Mutating an antibody Fv against a molybdopterin synthase sulfur carrier subunit

The target is the molybdopterin synthase sulfur carrier subunit from Planctomycetota: MQDNAMQIDPTPLARGNATLRISLFAGMADLAGCRAVEIEWAGGSVALLRSSLAAALPAIEPLLGRSAVAVGGVYATNEATVPCDAEVAIIPPVSGG

The starting Fv, with heavy (H:) and light (L:) chains each numbered sequentially: VH: QVQLQQSGPELEKPGASVKISCKASGYDITDEAMNWVKQSHGKSLEWIGLIILGYDIISYNQKFRGKATLTVDKSSSTAYMDLLSLTSEDSAVYFCARHDLFDMERDYWGSGTPVTVSS VL: DIELTQSPAIMSASPGEKVTMTCSASSSSDIVHWYQQKSGTSPKRWIYDVSNLASGVPGRFSGSGSGNSYSLTISSVEAEDDATYYCQQIKNLKATFGSGTKVEIK

Predicted complex (target, then binder):
Amino acid sequence: MQDNAMQIDPTPLARGNATLRISLFAGMADLAGCRAVEIEWAGGSVALLRSSLAAALPAIEPLLGRSAVAVGGVYATNEATVPCDAEVAIIPPVSGG
Amino acid sequence: QVQLQQSGPELEKPGASVKISCKASGYDITDEAMNWVKQSHGKSLEWIGLIILGYDIISYNQKFRGKATLTVDKSSSTAYMDLLSLTSEDSAVYFCARHDLFDMERDYWGSGTPVTVSS
Amino acid sequence: DIELTQSPAIMSASPGEKVTMTCSASSSSDIVHWYQQKSGTSPKRWIYDVSNLASGVPGRFSGSGSGNSYSLTISSVEAEDDATYYCQQIKNLKATFGSGTKVEIK
């Protein structure tokens, strides 16, 4: 049991995480009903980003799983790093067997 | 050129079922959303549901759950809608419509399948 | 689920008149489409993503709005504009059409 009388009472630190705005591609935005999604993002892989985005938009999760991710305007692999301040877009894949 | 060809008019008795088809050409039917829309005579459009087979997505209007079942047969490039337990309230024109995942501007509609449920 | 209410349900206009119809949403979505349907035909996407005219749509048509309220305006109606106009939104893979506005040209 922690004694609050002995605690330093600092102003809460500024958030270490950025709010990352993830743009959805036109048709995906249409089906979701939003042009972008904001998530809290501390940095991480594209794979982690996909999981976080799926949690924010569970209805369209199957579309997200097959979509490409662009970071700073460049397609990225699942292993690529997405910085806190990245420009991120989700692109549905082009049909191609 | 995308085209959607729907099956012809249906005349059914109450309690029966009907299966309406929508044959797609000009694209891979699994890659885009196929929507189904009901229009009763002189009335507004009602969205029934959509299916995107390539993504394992089927979404229904709550009103039509248990009434309509959506399927796609890739080998024949045909989408189907089954209507169950027909009543006179199911008498309408039923449209299939392709929703483009890539481009909000374009859509493609079948010409509609009239269904008449006799009393 | 989204409910879309259109107003008015029916209107009459003479050629050259300006007409405006509205679409009120019960839940906000960023994206609204408009469809034109002539009697005996399939609907056609007419305006997409609030304000963009589909290919081939005359420049006298415009769309506007945000949040819960959207409008379609025809600046100077012509006989060929006689049709019913529907708004539409999609959210979480569920689409809703508005109740429709029937425009009758005298």

The structures and outcomes described here all come from computational prediction, not from measurements of binding.

Round 1 made the mutation H:F102Y in CDR-H3, where H:Phe102 only grazed target Ala26. Predicted affinity was far lower, and the starting design remained the parent, the design on which the next mutations were made. The variant could not be placed reliably on the target. Tyrosine adds only a hydroxyl, so the site may have lacked room for a longer ring with a polar tip.

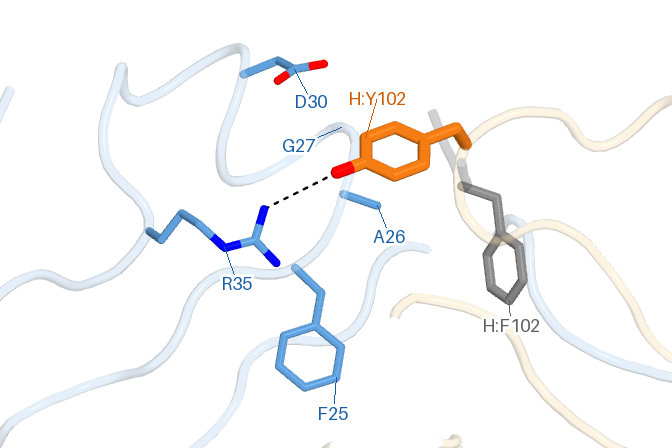
H:F102Y near target Phe25, Ala26 and Gly27, with the old side chain in gray, the new one in orange and target residues in blue. These views use one predicted model apiece and draw its polar contacts as dashes; some don't hold up in repeat predictions, and the text doesn't count them.

Round 2 introduced L:I90F in CDR-L3, where L:Ile90 lay against Asp30 and Leu31 of a target helix. The modelled interaction got stronger, and this variant became the parent. L:Phe90 met the same two residues, and its broad ring may have covered them more fully.

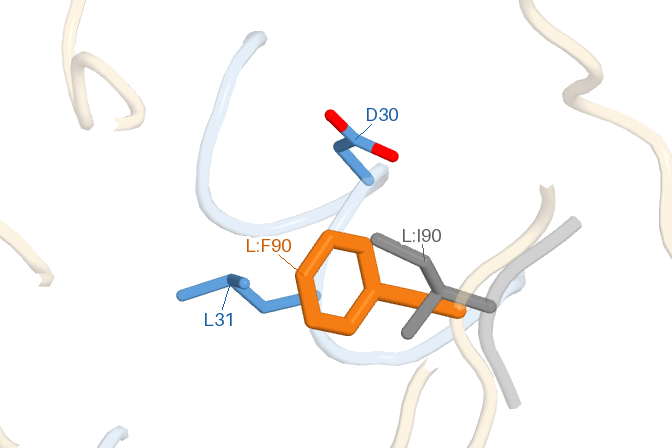
L:I90F beside target Asp30 and Leu31.

Round 3 combined H:F102D/L:S29F. In the current parent, H:Phe102 rested on target Pro92, Pro93 and Val94, while L:Ser29 in CDR-L1 hydrogen-bonded to the backbone of target Gly33. The pair was predicted to be tolerated, with no real gain, and was not kept. H:Asp102 still touched Val94 and bonded to the backbone of target Ser95, a residue that H:Glu32 now also engaged. L:Phe29 made no lasting contact. New polar bonds may have balanced the losses.

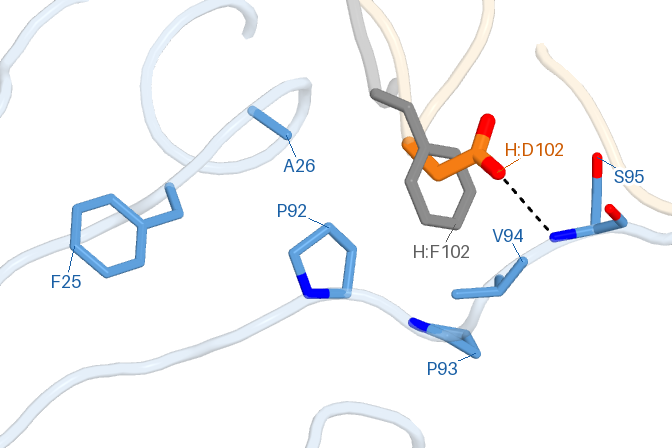
H:F102D with target Pro92, Pro93, Val94 and Ser95.

Round 4 tested H:L101W/L:D49Q. H:Leu101 in CDR-H3 touched target Pro92 and shared a backbone hydrogen bond with target Gly27, and L:Asp49 in CDR-L2 formed a salt bridge with target Arg35. The mutations were predicted to diminish binding sharply and were discarded. The Fv shifted: H:Trp101 kept the Gly27 bond but lay against target Leu31, Pro62 and Leu63, while CDR-H2 lost contacts with target Leu63 and Arg66. Neutral L:Gln49 hydrogen-bonded to target Ala26 and Arg35 but could not supply a salt bridge. The added bulk, the missing charge or both could have been responsible.

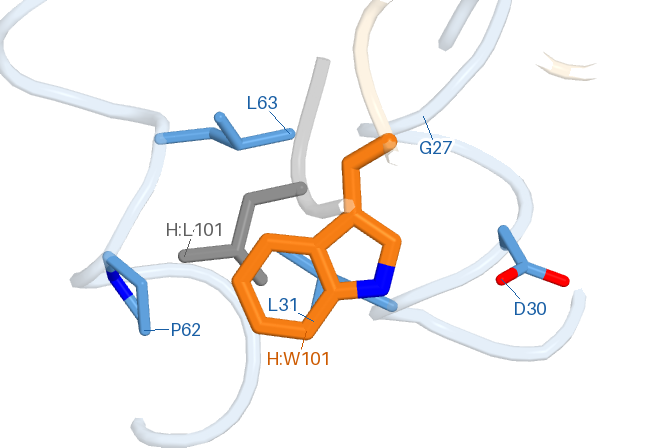
H:L101W with target Gly27, Leu31, Pro62 and Leu63, the old binder overlaid on the new pose.

Round 5 changed the partner of target Arg35 alone, with L:D49F. Predicted affinity was much lower, so the parent stayed. No dependable binding arrangement emerged. Both replacements of L:Asp49 had removed its negative charge, suggesting that the salt bridge helped anchor the light chain.

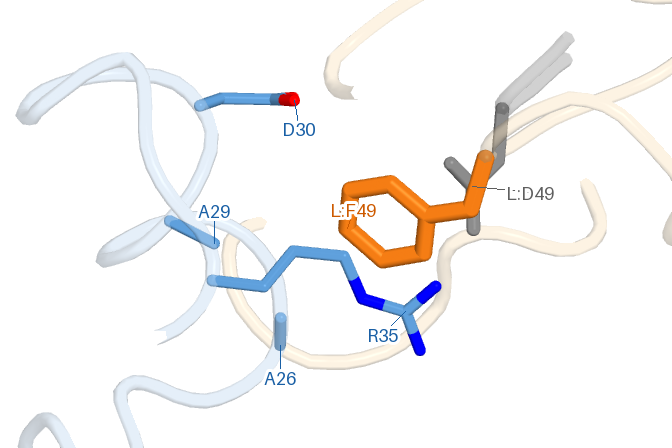
L:D49F near target Ala26, Asp30 and Arg35.

Round 6 made L:D30S in CDR-L1. L:Asp30 lay against target Arg35 and bonded to it through its own backbone. The modelled interaction was essentially unchanged, and the mutation was not adopted. L:Ser30 preserved both contacts and added a hydrogen bond to the Arg35 backbone. This position apparently relied more on its main chain than on its charge.

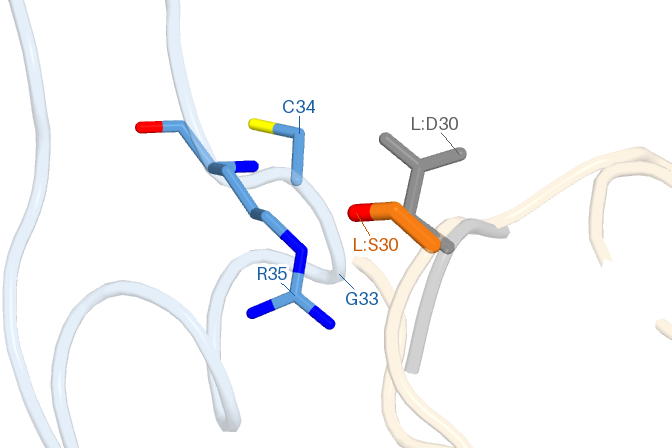
L:D30S beside target Gly33, Cys34 and Arg35.

Round 7 paired H:M104L/L:I31L. H:Met104 in CDR-H3 contacted target Ala26 and Asp30, and L:Ile31 in CDR-L1 contacted target Ala29, Asp30 and Arg35. Together they were predicted to boost binding, and both entered the parent. Each leucine retained its predecessor's partners, and H:Glu32 gained a hydrogen bond to target Ser95. A closer nonpolar fit around the helix is plausible, although neither mutation could be credited separately.

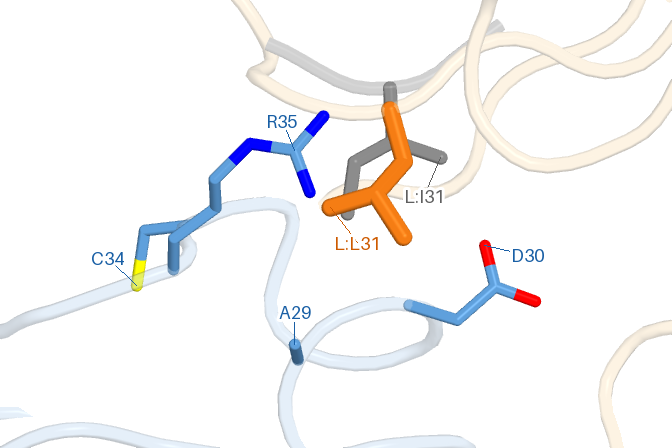
L:I31L with target Ala29, Asp30 and Arg35.

Round 8 applied L:L31G to the leucine now covering target Ala29, Asp30 and Arg35. It was predicted to be severely damaging and was dropped. The model gave no trustworthy placement of the Fv. Glycine removes the side chain and makes a loop more flexible, so both packing and loop shape probably suffered.

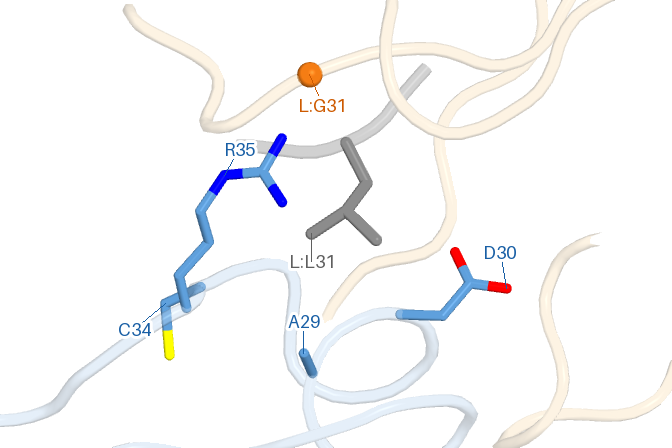
L:L31G near target Ala29, Asp30 and Arg35, the variant overlaid on the earlier design's pose.

Round 9 tried H:I52V/L:L31Q. H:Ile52 in CDR-H2 only brushed target Leu31 and Leu63, while L:Leu31 held the contacts just described. The modelled interaction got far weaker, and the parent was retained. Here too the binding arrangement was uncertain. Glutamine is polar and similar in size to leucine, so the result fitted a need for nonpolar packing at this light-chain position, though the shorter H:Val52 may also have contributed.

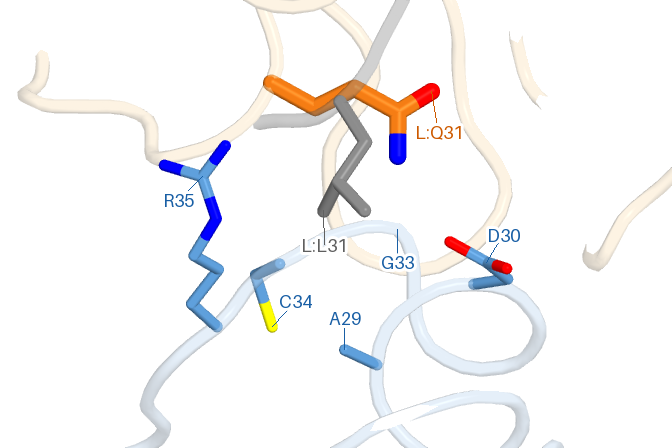
L:L31Q near target Ala29, Asp30, Gly33 and Arg35.

Round 10 made H:R98G at the base of CDR-H3, where H:Arg98 had only marginal contact with target Ser95. Predicted affinity was far lower, and the arginine stayed. H:Gly98 had no persistent partner, the Fv moved, H:His99 lost its hydrogen bond to target Asp30, and L:Leu31 came away from target Arg35. Arginine at this position often braces CDR-H3, so its role was probably structural.

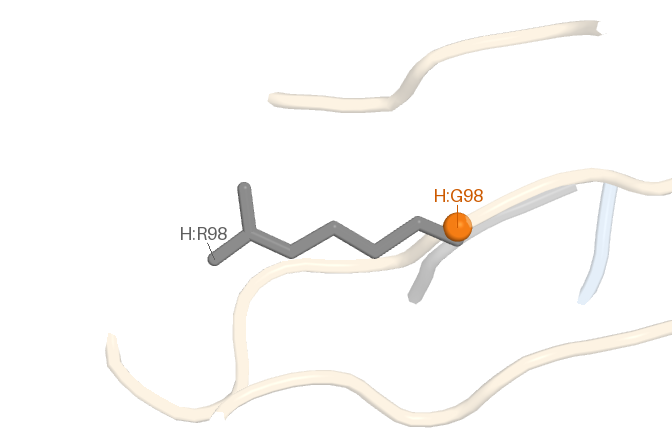
H:R98G with the old binder overlaid on the new pose and no target residue close enough to draw.

Round 11 combined H:Y55R/H:L101V. H:Tyr55 in CDR-H2 lay against target Leu63 and Arg66, and H:Leu101 made its backbone bond to target Gly27. The pair was predicted to diminish binding and was set aside. H:Val101 preserved that bond. H:Arg55 bonded to the Leu63 backbone and touched target Pro93, but the tyrosine's packing was gone, as was the bond from H:Glu32 to target Ser95. The new contacts seemed a poor exchange for the ring.

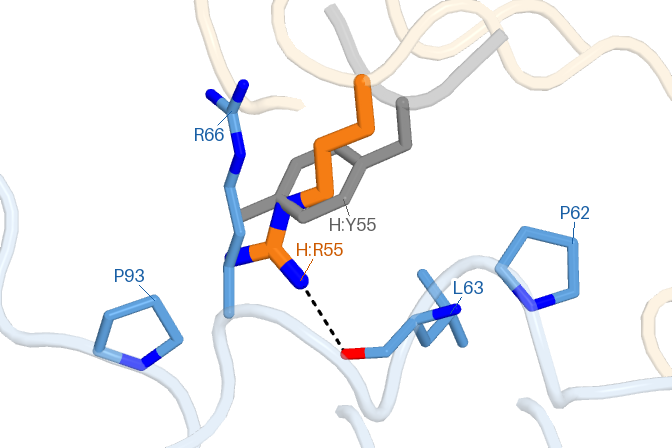
H:Y55R with target Pro62, Leu63, Arg66 and Pro93.

Round 12 replaced the same tyrosine, the partner of target Leu63 and Arg66, through H:Y55V. The modelled interaction got much weaker, so the parent stood. The Fv settled differently, with H:Val55 against target Phe25 and H:Ile57 no longer on Leu63. Valine was probably too short to span the original patch, despite being hydrophobic.

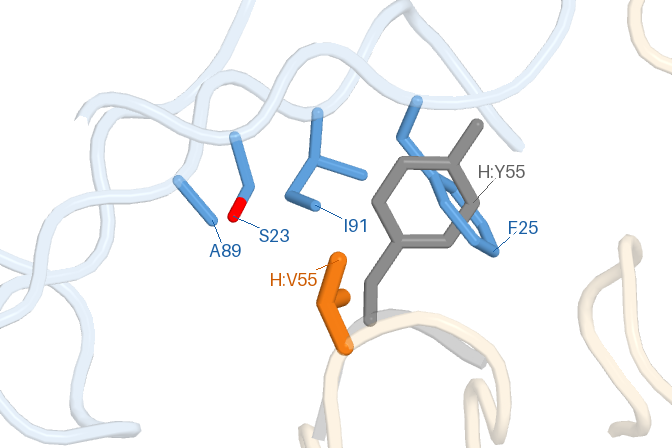
H:Y55V near target Phe25 and Ile91, the old binder overlaid on the new pose.

Round 13 tested H:Y55R by itself, again removing the ring from target Leu63 and Arg66. It was predicted to be damaging, though less so than valine, and was not kept. H:Arg55 touched Arg66, bringing two positive charges together, and H:Ile57 lost Leu63. Lost packing and repulsion were the likely costs. This mutation alone could thus account for the outcome of round 11.

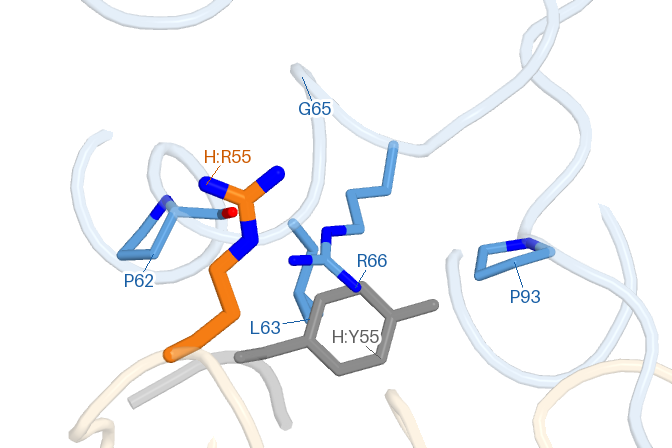
H:Y55R with target Pro62, Leu63, Gly65 and Arg66.

Round 14 introduced H:Y55N/H:L101F, altering the tyrosine on target Leu63 and Arg66 and the leucine bonded to target Gly27. Predicted affinity was much lower, and neither mutation was retained. H:Asn55 scarcely reached target Pro62. H:Phe101 kept the Gly27 bond and met target Leu31 and Leu63, while H:Ile57 lost Leu63. H:Asp31 gained a salt bridge to Arg66, but hydrogen bonds from H:Glu32 to target Ser95 and from L:Asn92 to target Ala32 disappeared. Losing the tyrosine was a likely cause, and the ring of H:Phe101 may also have crowded its neighbours.

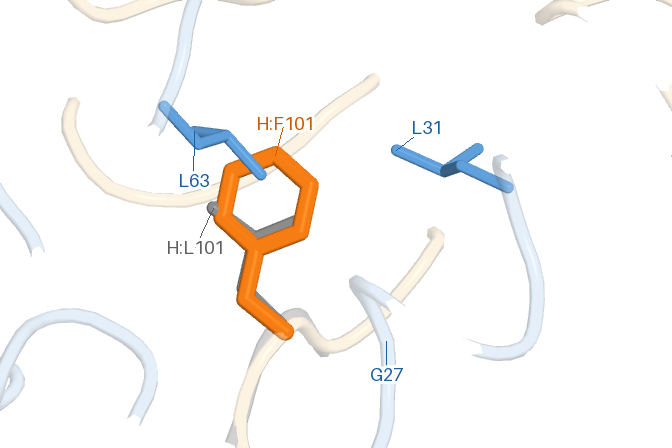
H:L101F beside target Gly27, Leu31 and Leu63.

Round 15 made H:A33P in CDR-H1, where H:Ala33 had no consistent contact with the target. The mutation was predicted to be advantageous and was carried forward. H:Pro33 made no steady contact either, and H:His99 lost its hydrogen bond to target Asp30, so the contacts did not explain the gain. Proline may have stiffened the loop in a useful shape.

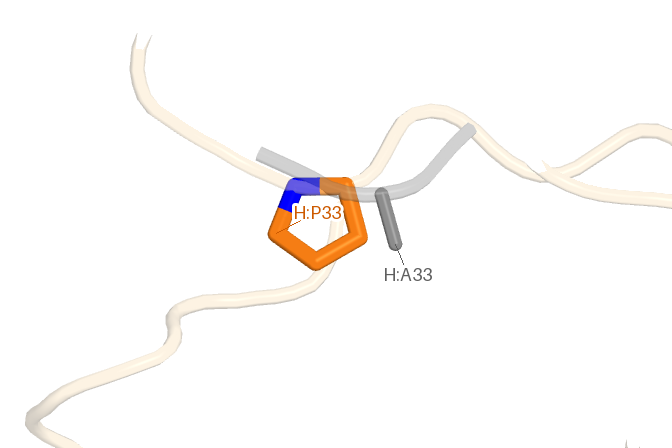
H:A33P, with no target residue close enough to draw.

Round 16 tested H:F102S/L:F90I. H:Phe102 rested on target Val94, and L:Phe90 on target Asp30 and Leu31. Predicted affinity was about the same, and the parent was kept. H:Ser102 only skimmed target Ala26, Pro92, Pro93 and Ser95, while L:Ile90 met the same partners as the ring it replaced. Either the serine offset the reversal of round 2, or L:Phe90 mattered less in this background.

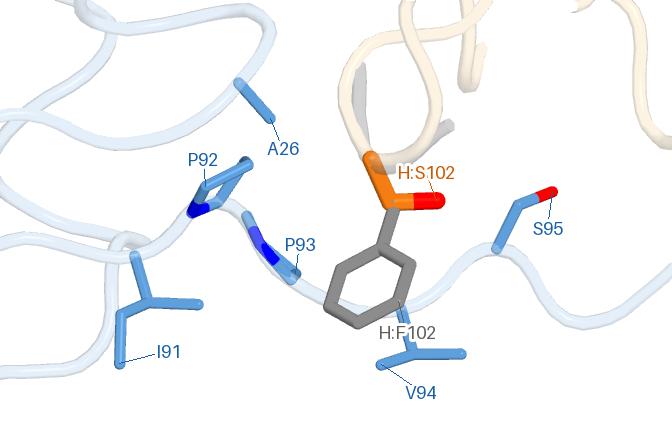
H:F102S near target Ala26, Pro92, Pro93, Val94 and Ser95.

The best design was therefore the parent from round 15, carrying H:A33P/H:M104L/L:I31L/L:I90F. Its interface was modelled with confidence, and its predicted affinity was far higher than that of the starting Fv.

Its sequence was: VH: QVQLQQSGPELEKPGASVKISCKASGYDITDEPMNWVKQSHGKSLEWIGLIILGYDIISYNQKFRGKATLTVDKSSSTAYMDLLSLTSEDSAVYFCARHDLFDLERDYWGSGTPVTVSS VL: DIELTQSPAIMSASPGEKVTMTCSASSSSDLVHWYQQKSGTSPKRWIYDVSNLASGVPGRFSGSGSGNSYSLTISSVEAEDDATYYCQQFKNLKATFGSGTKVEIK

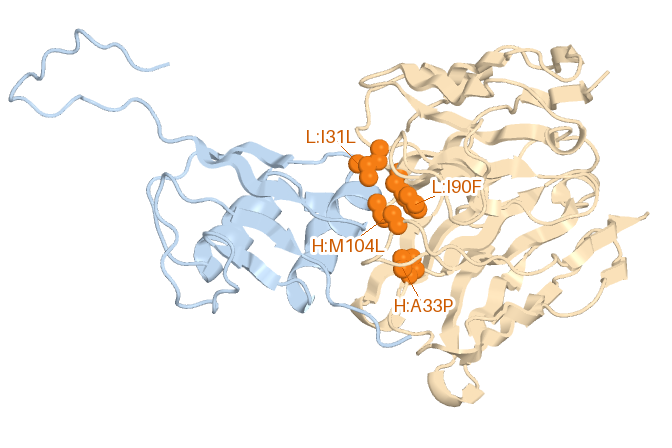
The final complex, with the target in pale blue, the binder in pale orange and side chains that differ from the start as orange spheres.

For this target, the predictions favor nonpolar side chains around the stretch from Ala26 to Leu31, supplied here by H:Leu104, L:Leu31 and L:Phe90. They favor an acid at L:49 to pair with target Arg35, and a large aromatic at H:55, alongside H:Ile57, to cover the target patch of Pro62, Leu63 and Arg66. Backbone bonds complete the interface: H:Leu101 to target Gly27, L:Asp30 to target Gly33 and Arg35, and L:Asn92 and L:Leu93 to target Leu31. H:Arg98 and H:Pro33 are also preferred, probably because they shape the loops. Serine appears acceptable at L:30, as do small polar residues at H:102, although the latter were tested only in pairs. The predictions argue against tyrosine at H:102, glycine at H:98 or L:31, removing the charge at L:49, and short or positive side chains at H:55. Less certainly, since other mutations accompanied them, they also disfavor glutamine at L:31 and aromatic rings at H:101.